# Exploring a nanobody interface, one candidate at a time

The target is an antibiotic biosynthesis monooxygenase from Gammaproteobacteria.

Target sequence: MLGIVAVLQAQAGKGDALAAEMNKIAAEVRKEEGNHAYNVHQSLDDKDVVMIYEQYTDQAALEAHRENMKGLGGGLKDLLAGRPDVKLFQLAQ

Starting nanobody, numbered sequentially along the chain: QVQLQESGGGLVQAGGSLRLSCAASGTIDNRYIMGWYRQAPGKEREFVATIISSGSTQYADSVKGRFTISRDNAKNTVYLQMNSLKPEDTAVYYCAVIHLASIILGGDDDYWGQGTQVTVSS

Computed backbone of the complex, before any changes:
């Protein structure tokens, strides 16, 4: 089980729009057989900072997700101030 | 900028072995995954194996126990040792450097090699 923590910086004043767009994406991603979580969080200290928590069965599920995102992620560049900071985790058991 | 150079492909009989190499130019840190993908004629490109900077690996089910990915950080090079080759392994093999941001953005920041042909005859 792979875990993902992604921190996204919105362009100034676009945090609510970014969170809304990520929630639309979340609804589509949850349809993936290999997705187990896609949770959108907005920072309590800065509305323009959004955090996404994701879970995938394995690397093959993550690759299927990356392919799906090619069709979903096109509107994000106009909302983001920079490249997402993404960290990959293995479920510790 | 990252540039990738694959080598080690060729023709081999079933049951044989090959070792692919991929030399990367530029700096590859913990924001990237290195890996091997393959594409057979008329099929979509598929995941084969990945390795992160710490050495942790992932494999497609179809290659587990037969293929081993490894990394030489000093040479900035990733290897794919392919044992017990089958005709079904025949494909163009691509080295890739994948930015973790592609999990959010959909892969526009990935770097790909030109590919090396692996042909497994029966």
């Amino acid at each position: 089980m792979l875990g993902i923590v992604a921190v996204l910086q919105a362009q100034a004043g676009k945090g609510d729009a970014l969170a809304a767009e990520m929630n639309k994406i979340a609804a589509e991603v949850r349809k993936e057989e290999g997705n187990h979580a896609y949770n959108v969080h907005q920072s309590l200290d800065d509305k323009d900072v959004v955090m996404i928590y994701e879970q995938y069965t394995d690397q093959a599920a993550l690759e299927a997700h990356r392919e799906n995102m090619k069709g979903l992620g096109g509107g994000l560049k106009d909302l983001l101030a920079g490249r997402p900071d993404v960290k990959l985790f293995q479920l510790a058991q | 900028q990252v540039q990738l150079q694959e080598s080690g492909g060729g023709l081999v009989q079933a049951g044989g072995s090959l070792r692919l190499s991929c030399a990367a130019s530029g700096t590859i840190d913990n924001r990237y995954i290195m890996g091997w993908y393959r594409q057979a004629p008329g099929k979509e490109r598929e995941f084969v194996a990945t390795i992160i900077s710490s050495g942790s690996t992932q494999y497609a089910d179809s290659v587990k126990g037969r293929f081993t990915i490894s990394r030489d950080n000093a040479k900035n090079t990733v290897y794919l040792q392919m044992n017990s080759l089958k005709p079904e392994d025949t494909a163009v093999y691509y080295c890739a450097v994948i930015h973790l941001a592609s999990i959010i953005l959909g892969g526009d920041d990935d770097y790909w090699g030109q590919g090396t042909q692996v042909t497994v005859s029966s």

Every structure and binding outcome here comes from computational prediction, not measurement.

## 1. What do Y32G and A101V do together?

The pair is predicted to be severely damaging. In the binder's CDR1 loop, Tyr32 only grazes the target's Arg83, and glycine gives up even that. In CDR3, Val101 keeps alanine's contact with Arg83 and adds the target's Pro84, but the binder's His99 loses both its hydrogen bond and its packing with Arg83. A looser hold on that arginine may be the cost, though neither substitution can be blamed alone. The starting design remains the running best.

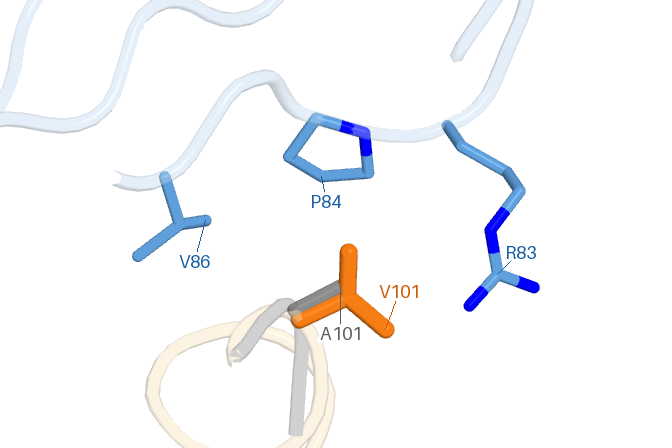
A101V beside target Arg83, Pro84 and Val86, with the old side chain in gray, the new one in orange and target residues in blue. Each close-up shows one of several predicted models, with close polar atoms joined by dashes; the text goes by what most predictions agree on, which may be fewer bonds.

## 2. How does D110S affect binding?

D110S is predicted to be tolerated, with no clear gain, and is not kept. Asp110 in CDR3 forms a salt bridge with the target's Arg66, which serine replaces with a hydrogen bond. A small, neutral polar partner appears to serve this arginine about as well as a charged one.

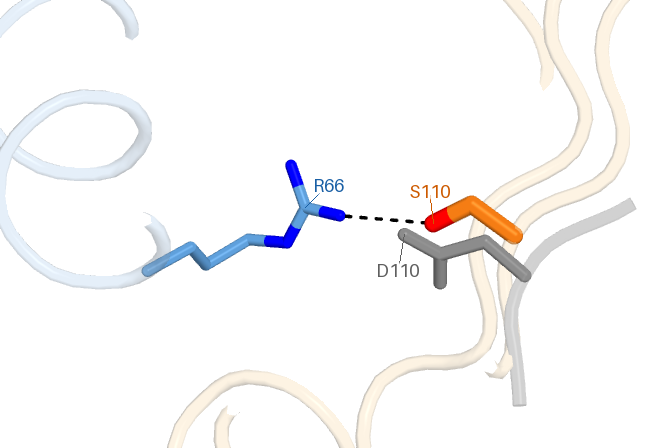
D110S next to the target's Arg66.

## 3. What happens with S102N?

Expected affinity is essentially unchanged, so the binder keeps Ser102. This CDR3 serine hydrogen-bonds to the target's Arg66, whereas asparagine finds no lasting partner. The bond seems dispensable, perhaps because other binder residues also engage Arg66.

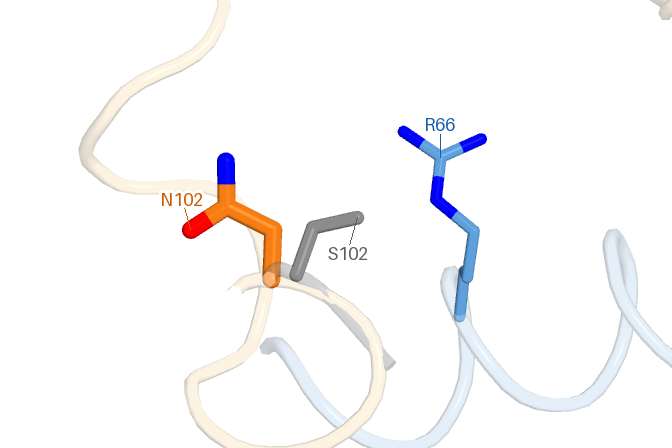
S102N shown with target Arg66.

## 4. How do I104Y and D110T fare as a pair?

This candidate is expected to reduce affinity and is set aside. Ile104 in CDR3 rests against the target's Ala6 and Pro84. Tyrosine keeps both, reaches target Leu8, Met22, Leu76 and Val86, and hydrogen-bonds to Glu54. Meanwhile, the binder's Thr110 only brushes target Arg66, where aspartate makes a salt bridge.

Neighbors in the loop suffer too: Ser102 loses its bond to Arg66, and Ile103 comes away from target Ile4 and Leu62. The large ring may win its contacts by displacing the loop, although its effect cannot be separated from the threonine's.

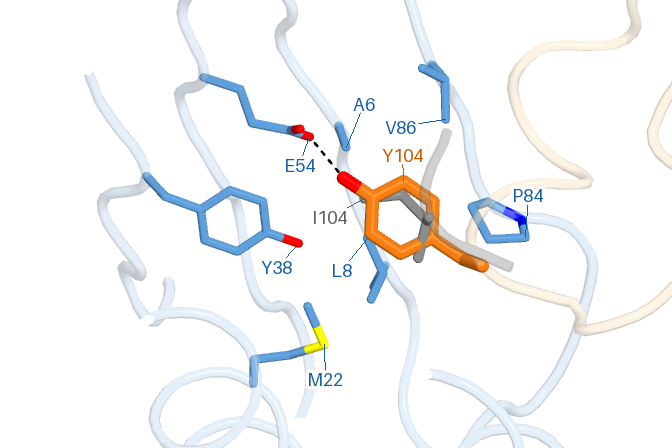
I104Y among target Ala6, Leu8, Met22, Tyr38, Glu54, Pro84 and Val86.

## 5. What does I104H do on its own?

Histidine is predicted to be highly damaging, and the binder retains Ile104. Isoleucine's packing against target Ala6 and Pro84 gives way to a contact with Val86 and a hydrogen bond to Glu54. Both rings tried here reach that glutamate, yet both candidates fall behind, suggesting that an aliphatic fit matters more than the extra bond.

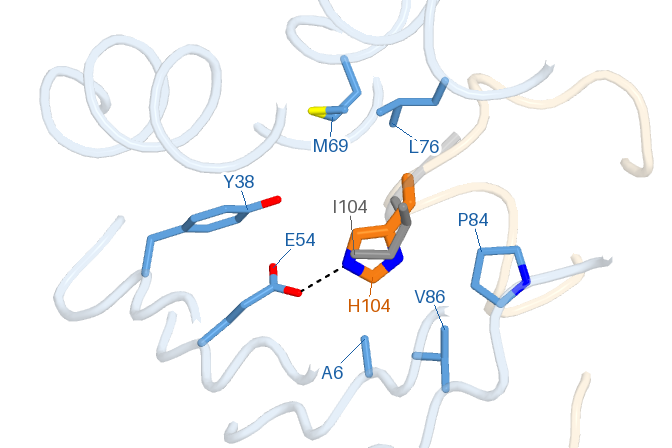
I104H with nearby target residues, including Ala6, Glu54, Pro84 and Val86.

## 6. Does H99Y change the picture?

The substitution is predicted to be tolerated but offers no advantage, so it is dropped. His99 in CDR3 both lies against the target's Arg83 and hydrogen-bonds to it, while tyrosine preserves only the packing. A flat ring against the arginine may be all this position needs.

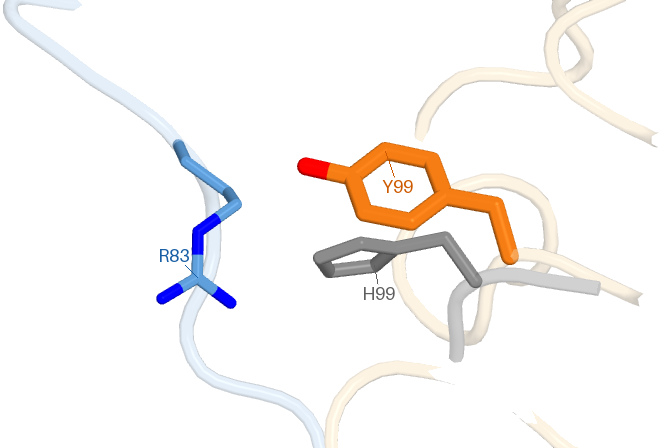
H99Y alongside the target's Arg83.

## 7. What is the effect of I103K?

Lysine is expected to reduce affinity sharply, leaving the starting design as the running best. Ile103 in CDR3 nestles against target Ile4, Leu62 and Arg66, with a backbone hydrogen bond to His65. Lysine still touches Ile4 and Arg66, packs and hydrogen-bonds with His65, and forms a salt bridge with target Glu54, but it abandons Leu62.

Elsewhere, binder His99 loses its bond to target Arg83, and binder Leu105 leaves target Leu76. The salt bridge probably cannot repay the cost of drawing a charge out of water and disturbing the loop's packing.

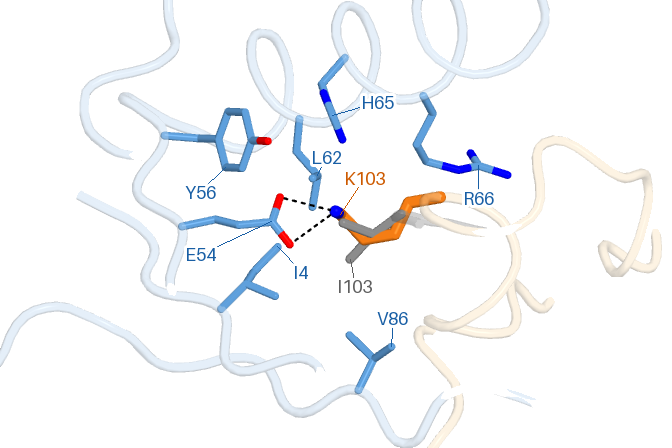
I103K amid target residues including Ile4, Glu54, Leu62, His65 and Arg66.

## 8. Where does I52Y lead?

I52Y is predicted to be advantageous, and this candidate becomes the running best. The binder's Ile52, in CDR2, has no stable contact with the target. Tyrosine lies against target Gln59 and Leu88 and hydrogen-bonds to Gln59, while binder Gln58 gains a bond to the backbone of that same glutamine. The likely benefit is reach: a longer side chain with a polar tip puts an idle position to work on a partly polar, partly greasy surface.

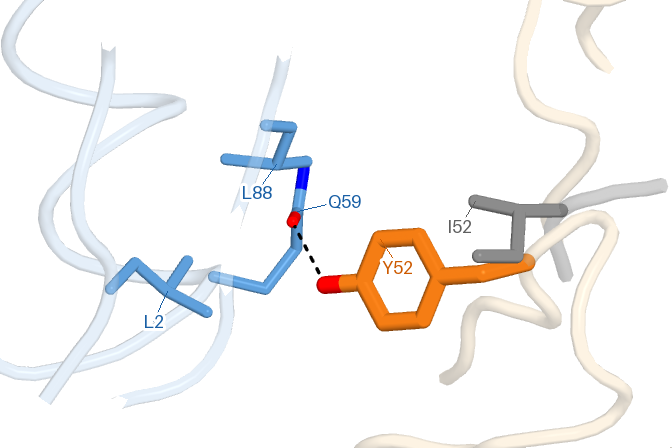
I52Y near the target's Leu2, Gln59 and Leu88.

## 9. What comes of L100K?

This substitution is expected to enhance affinity and joins I52Y in the running best. Like leucine, lysine at this CDR3 position touches the target's strand residues Val86 and Leu88, presumably through the hydrocarbon part of its side chain. The binder's Ile103 now reaches those residues too, although binder Gln58 loses its bond to the backbone of target Gln59. The gain may come from better seating of the loop, since lysine itself adds no new partner.

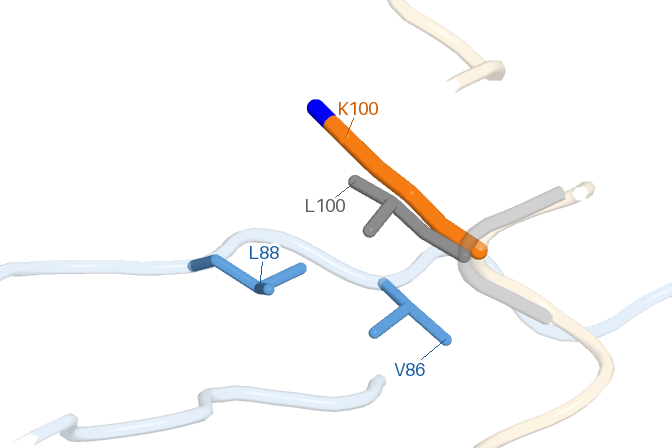
L100K beside target Val86 and Leu88.

## 10. What follows from combining I103Q and I104M?

The combination is predicted to be damaging, so both CDR3 isoleucines stay. Gln103 holds on to target Ile4, Leu62 and Val86 and the backbone bond to His65, but loses Arg66 and Leu88. Met104 adds target Leu8 and Met22 to Ala6 and Pro84, and binder Ser102 now touches Arg66 without hydrogen-bonding to it. A polar amide in a largely hydrophobic site is a plausible liability, but this pair does not isolate it.

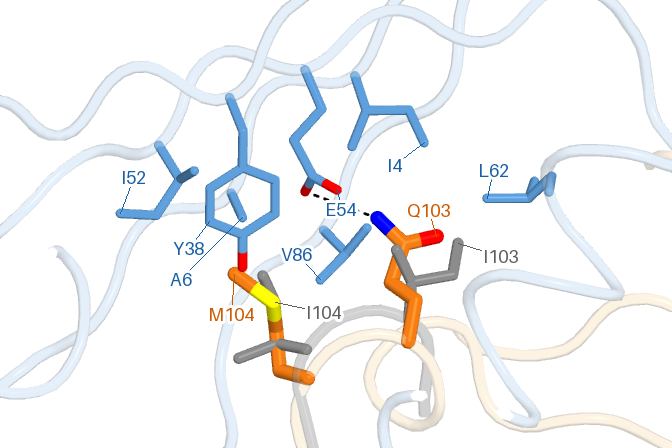
I103Q and I104M with target residues including Ile4, Ala6, Leu62 and Val86.

## 11. How does the binder respond to T50I with D110Y?

Together they are expected to reduce affinity, and neither is carried forward. In CDR2, Ile50 meets the target's Gln59 just as threonine does. In CDR3, Tyr110 trades the salt bridge with target Arg66 for a glancing touch. Packing is also lost between binder Phe47 and target Ala60, and between binder Asp109 and target Arg83. Either substitution could be responsible.

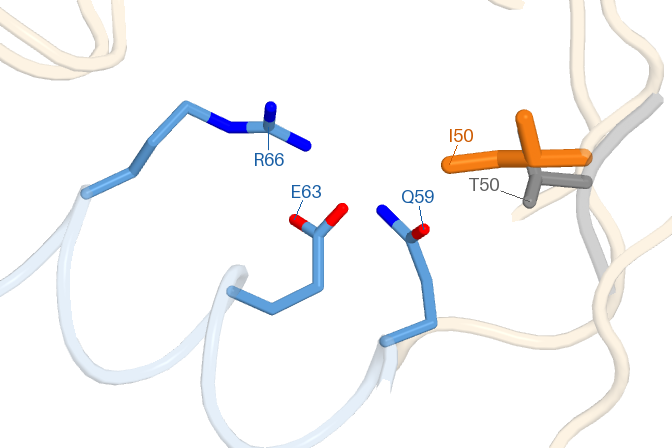
T50I near target Gln59, Glu63 and Arg66.

## 12. And what about D110Y alone?

By itself, D110Y is also predicted to be damaging, so the binder keeps Asp110. Tyrosine now leans on the target's Arg66 but cannot form a salt bridge. A close approach of like charges, binder Asp61 and target Asp58, disappears without rescuing the candidate. Since serine is tolerated here in the starting design, lost charge is unlikely to be the whole explanation. A bulky ring may simply suit the space beside Arg66 less well than a small polar group.

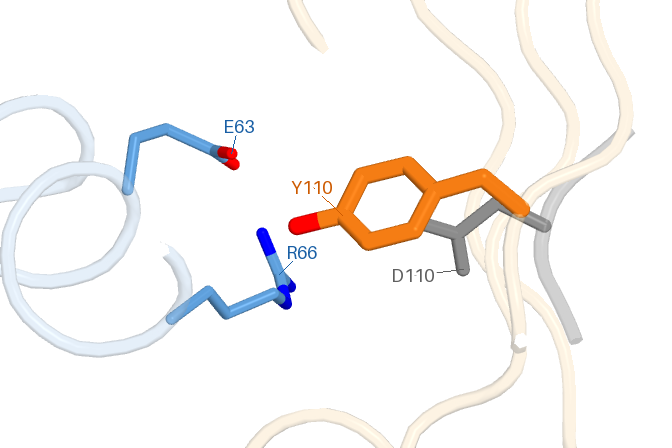
D110Y with the target's Glu63 and Arg66.

## 13. What do M34P and Q58H bring?

This pair is predicted to be advantageous, and both substitutions enter the running best. Position 34 in CDR1 makes no persistent target contact as either methionine or proline. In CDR2, His58 stays against target Gln59 but gives up the hydrogen bond that glutamine makes to target Gln90.

The gains lie nearby, where binder Ile33 picks up packing with target Leu88, and binder Tyr52 with Gln59. Proline restricts the backbone and might help position its neighbor, but the credit cannot be assigned to either substitution.

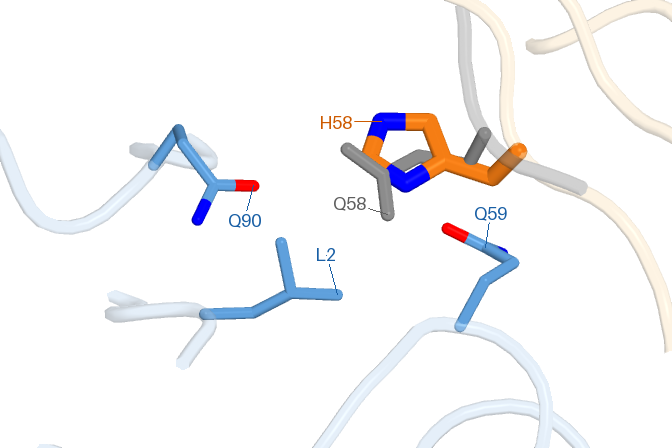
Q58H beside target Leu2, Gln59 and Gln90.

## 14. Does T50N make a difference?

Predicted affinity stays about level, and the binder's Thr50 is retained. Asparagine preserves this CDR2 position's packing against the target's Gln59 and adds a hydrogen bond to it. The new bond may do little more than replace those that both amides would otherwise make with water.

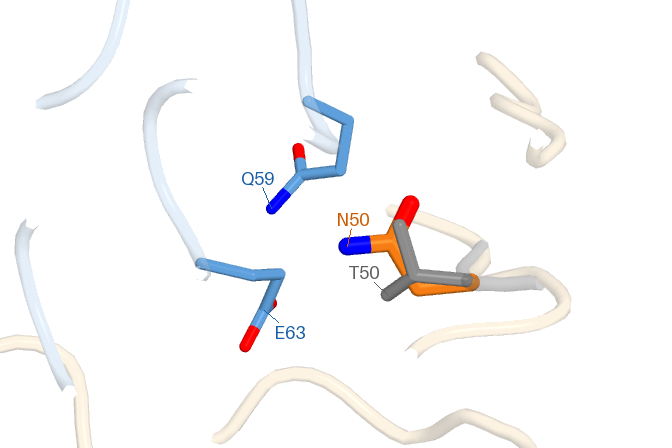
T50N shown with target Gln59 and Glu63.

## 15. How do L105M and D109S play out?

These CDR3 substitutions are predicted to be tolerated together, leaving the running best unchanged. Met105 keeps leucine's contact with target Pro84 while exchanging Leu76 for Leu80. Ser109 offers target Arg83 a hydrogen bond in place of aspartate's salt bridge and packing. Each preserves the general character of its contact, one hydrophobic and one polar, which may explain the even result.

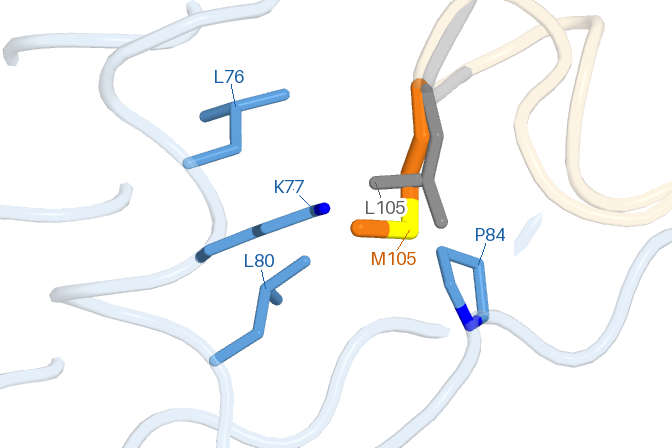
L105M among target Leu76, Lys77, Leu80 and Pro84.

## 16. What changes with T50Q?

Glutamine is expected to reduce affinity and is not adopted. It keeps threonine's packing with target Gln59 and adds hydrogen bonds to both Gln59 and Glu63. However, Tyr37 in the binder's framework loses its own bond to Glu63. Given that the shorter asparagine is tolerated, glutamine's extra reach may let it disrupt a more useful interaction.

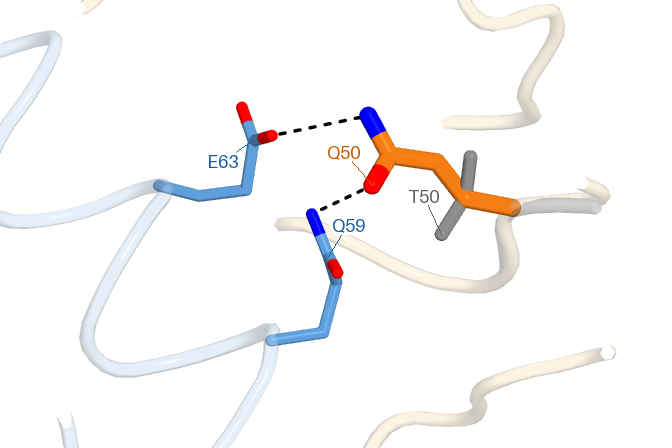
T50Q next to the target's Gln59 and Glu63.

## 17. How does I103R compare with the running best?

Arginine is predicted to be damaging, so the binder's Ile103 stays. Like lysine, it forms a salt bridge with target Glu54, hydrogen-bonds to His65, and touches Ile4, His65 and Arg66. It forfeits isoleucine's contacts with target Leu62, Val86 and Leu88.

The rest of CDR3 shifts as well: Ser102 loses its bond to target Arg66, Ile104 leaves target Ala6, and Ala101 moves from target Arg83 to Pro84. Alongside the lysine and glutamine candidates, this points to a preference for a compact hydrophobic side chain.

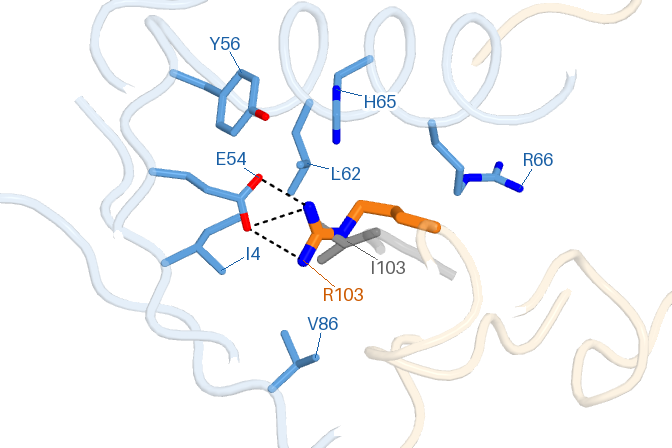
I103R surrounded by target residues including Ile4, Glu54, Leu62, His65 and Arg66.

## 18. What is the verdict on I98Q?

I98Q is predicted to be tolerated, without enough benefit to be kept. Glutamine at this CDR3 position rests on the target's Arg66 as isoleucine does. The binder's His99 gains a backbone hydrogen bond to that arginine, while its Asp110 loses the salt bridge. The two changes may roughly cancel.

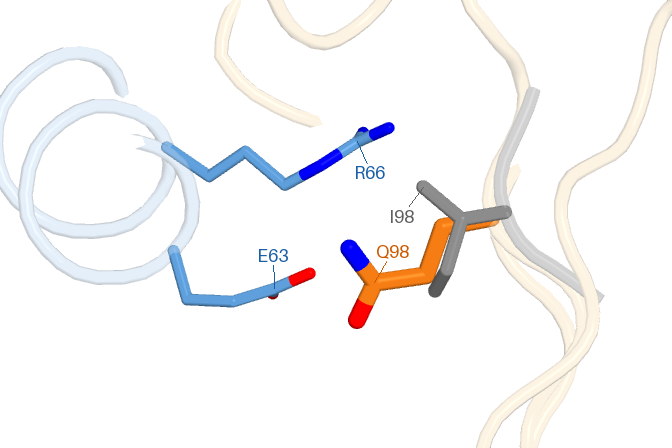
I98Q near target Glu63 and Arg66.

## 19. Does D108E matter?

Little change in affinity is expected, and the binder retains Asp108. Neither aspartate nor the longer glutamate engages the target consistently from this CDR3 position. The like charges of binder Asp61 and target Asp58 move apart, again with no evident benefit.

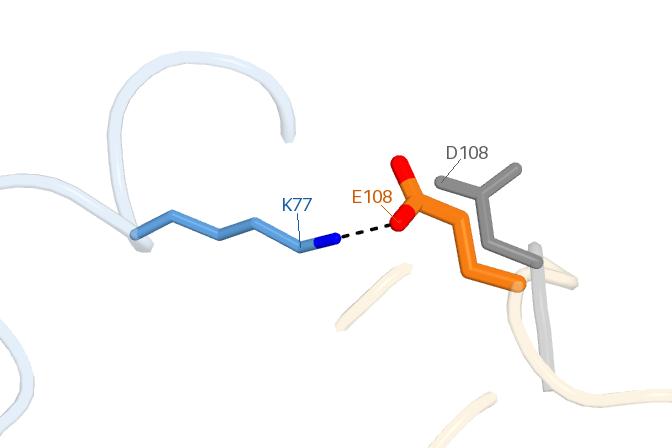
D108E shown with the target's Lys77.

## What the predictions favor against this target

The overall best is candidate 13, which carries M34P, I52Y, Q58H and L100K. It is predicted to bind far better than the starting nanobody, and its interface is modelled with confidence.

Final sequence: QVQLQESGGGLVQAGGSLRLSCAASGTIDNRYIPGWYRQAPGKEREFVATIYSSGSTHYADSVKGRFTISRDNAKNTVYLQMNSLKPEDTAVYYCAVIHKASIILGGDDDYWGQGTQVTVSS

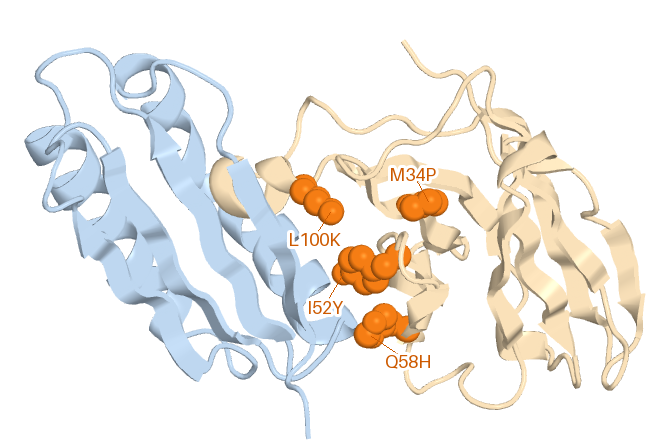
The final complex, with the target in pale blue, the binder in pale orange and side chains that differ from the start as orange spheres.

Above all, the predictions favor an aliphatic stretch in CDR3. The binder's Ile103 covers target Ile4, Leu62, Val86 and Leu88, its Ile104 meets target Ala6, Leu8 and Pro84, and its Leu105 lies against target Leu76 and Pro84. Isoleucine fares best among the residues tried at 103 and 104, while methionine at 105 is tolerated in a pair. Nearby, lysine is preferred to leucine at 100.

The target's arginines allow more freedom. Arg83 accepts either ring tried at binder position 99, and aspartate or, in that same pair, serine at 109. Arg66 pairs well with a small polar or acidic residue at 110. Around target Gln59 and Glu63, the favored arrangement has binder Tyr52 bridging to target Leu88, a short polar residue at 50, and framework Tyr37 and Phe47 undisturbed. Binder Pro34 and His58 are supported only in combination.

The things to avoid are positive charge at binder position 103, rings at 104 and 110, glutamine at 50, and Y32G combined with A101V. Several of these add a hydrogen bond or salt bridge, often to target Glu54, yet still lower predicted affinity. New contacts appear most useful when they leave the existing hydrophobic packing and the framework's hold on Glu63 intact.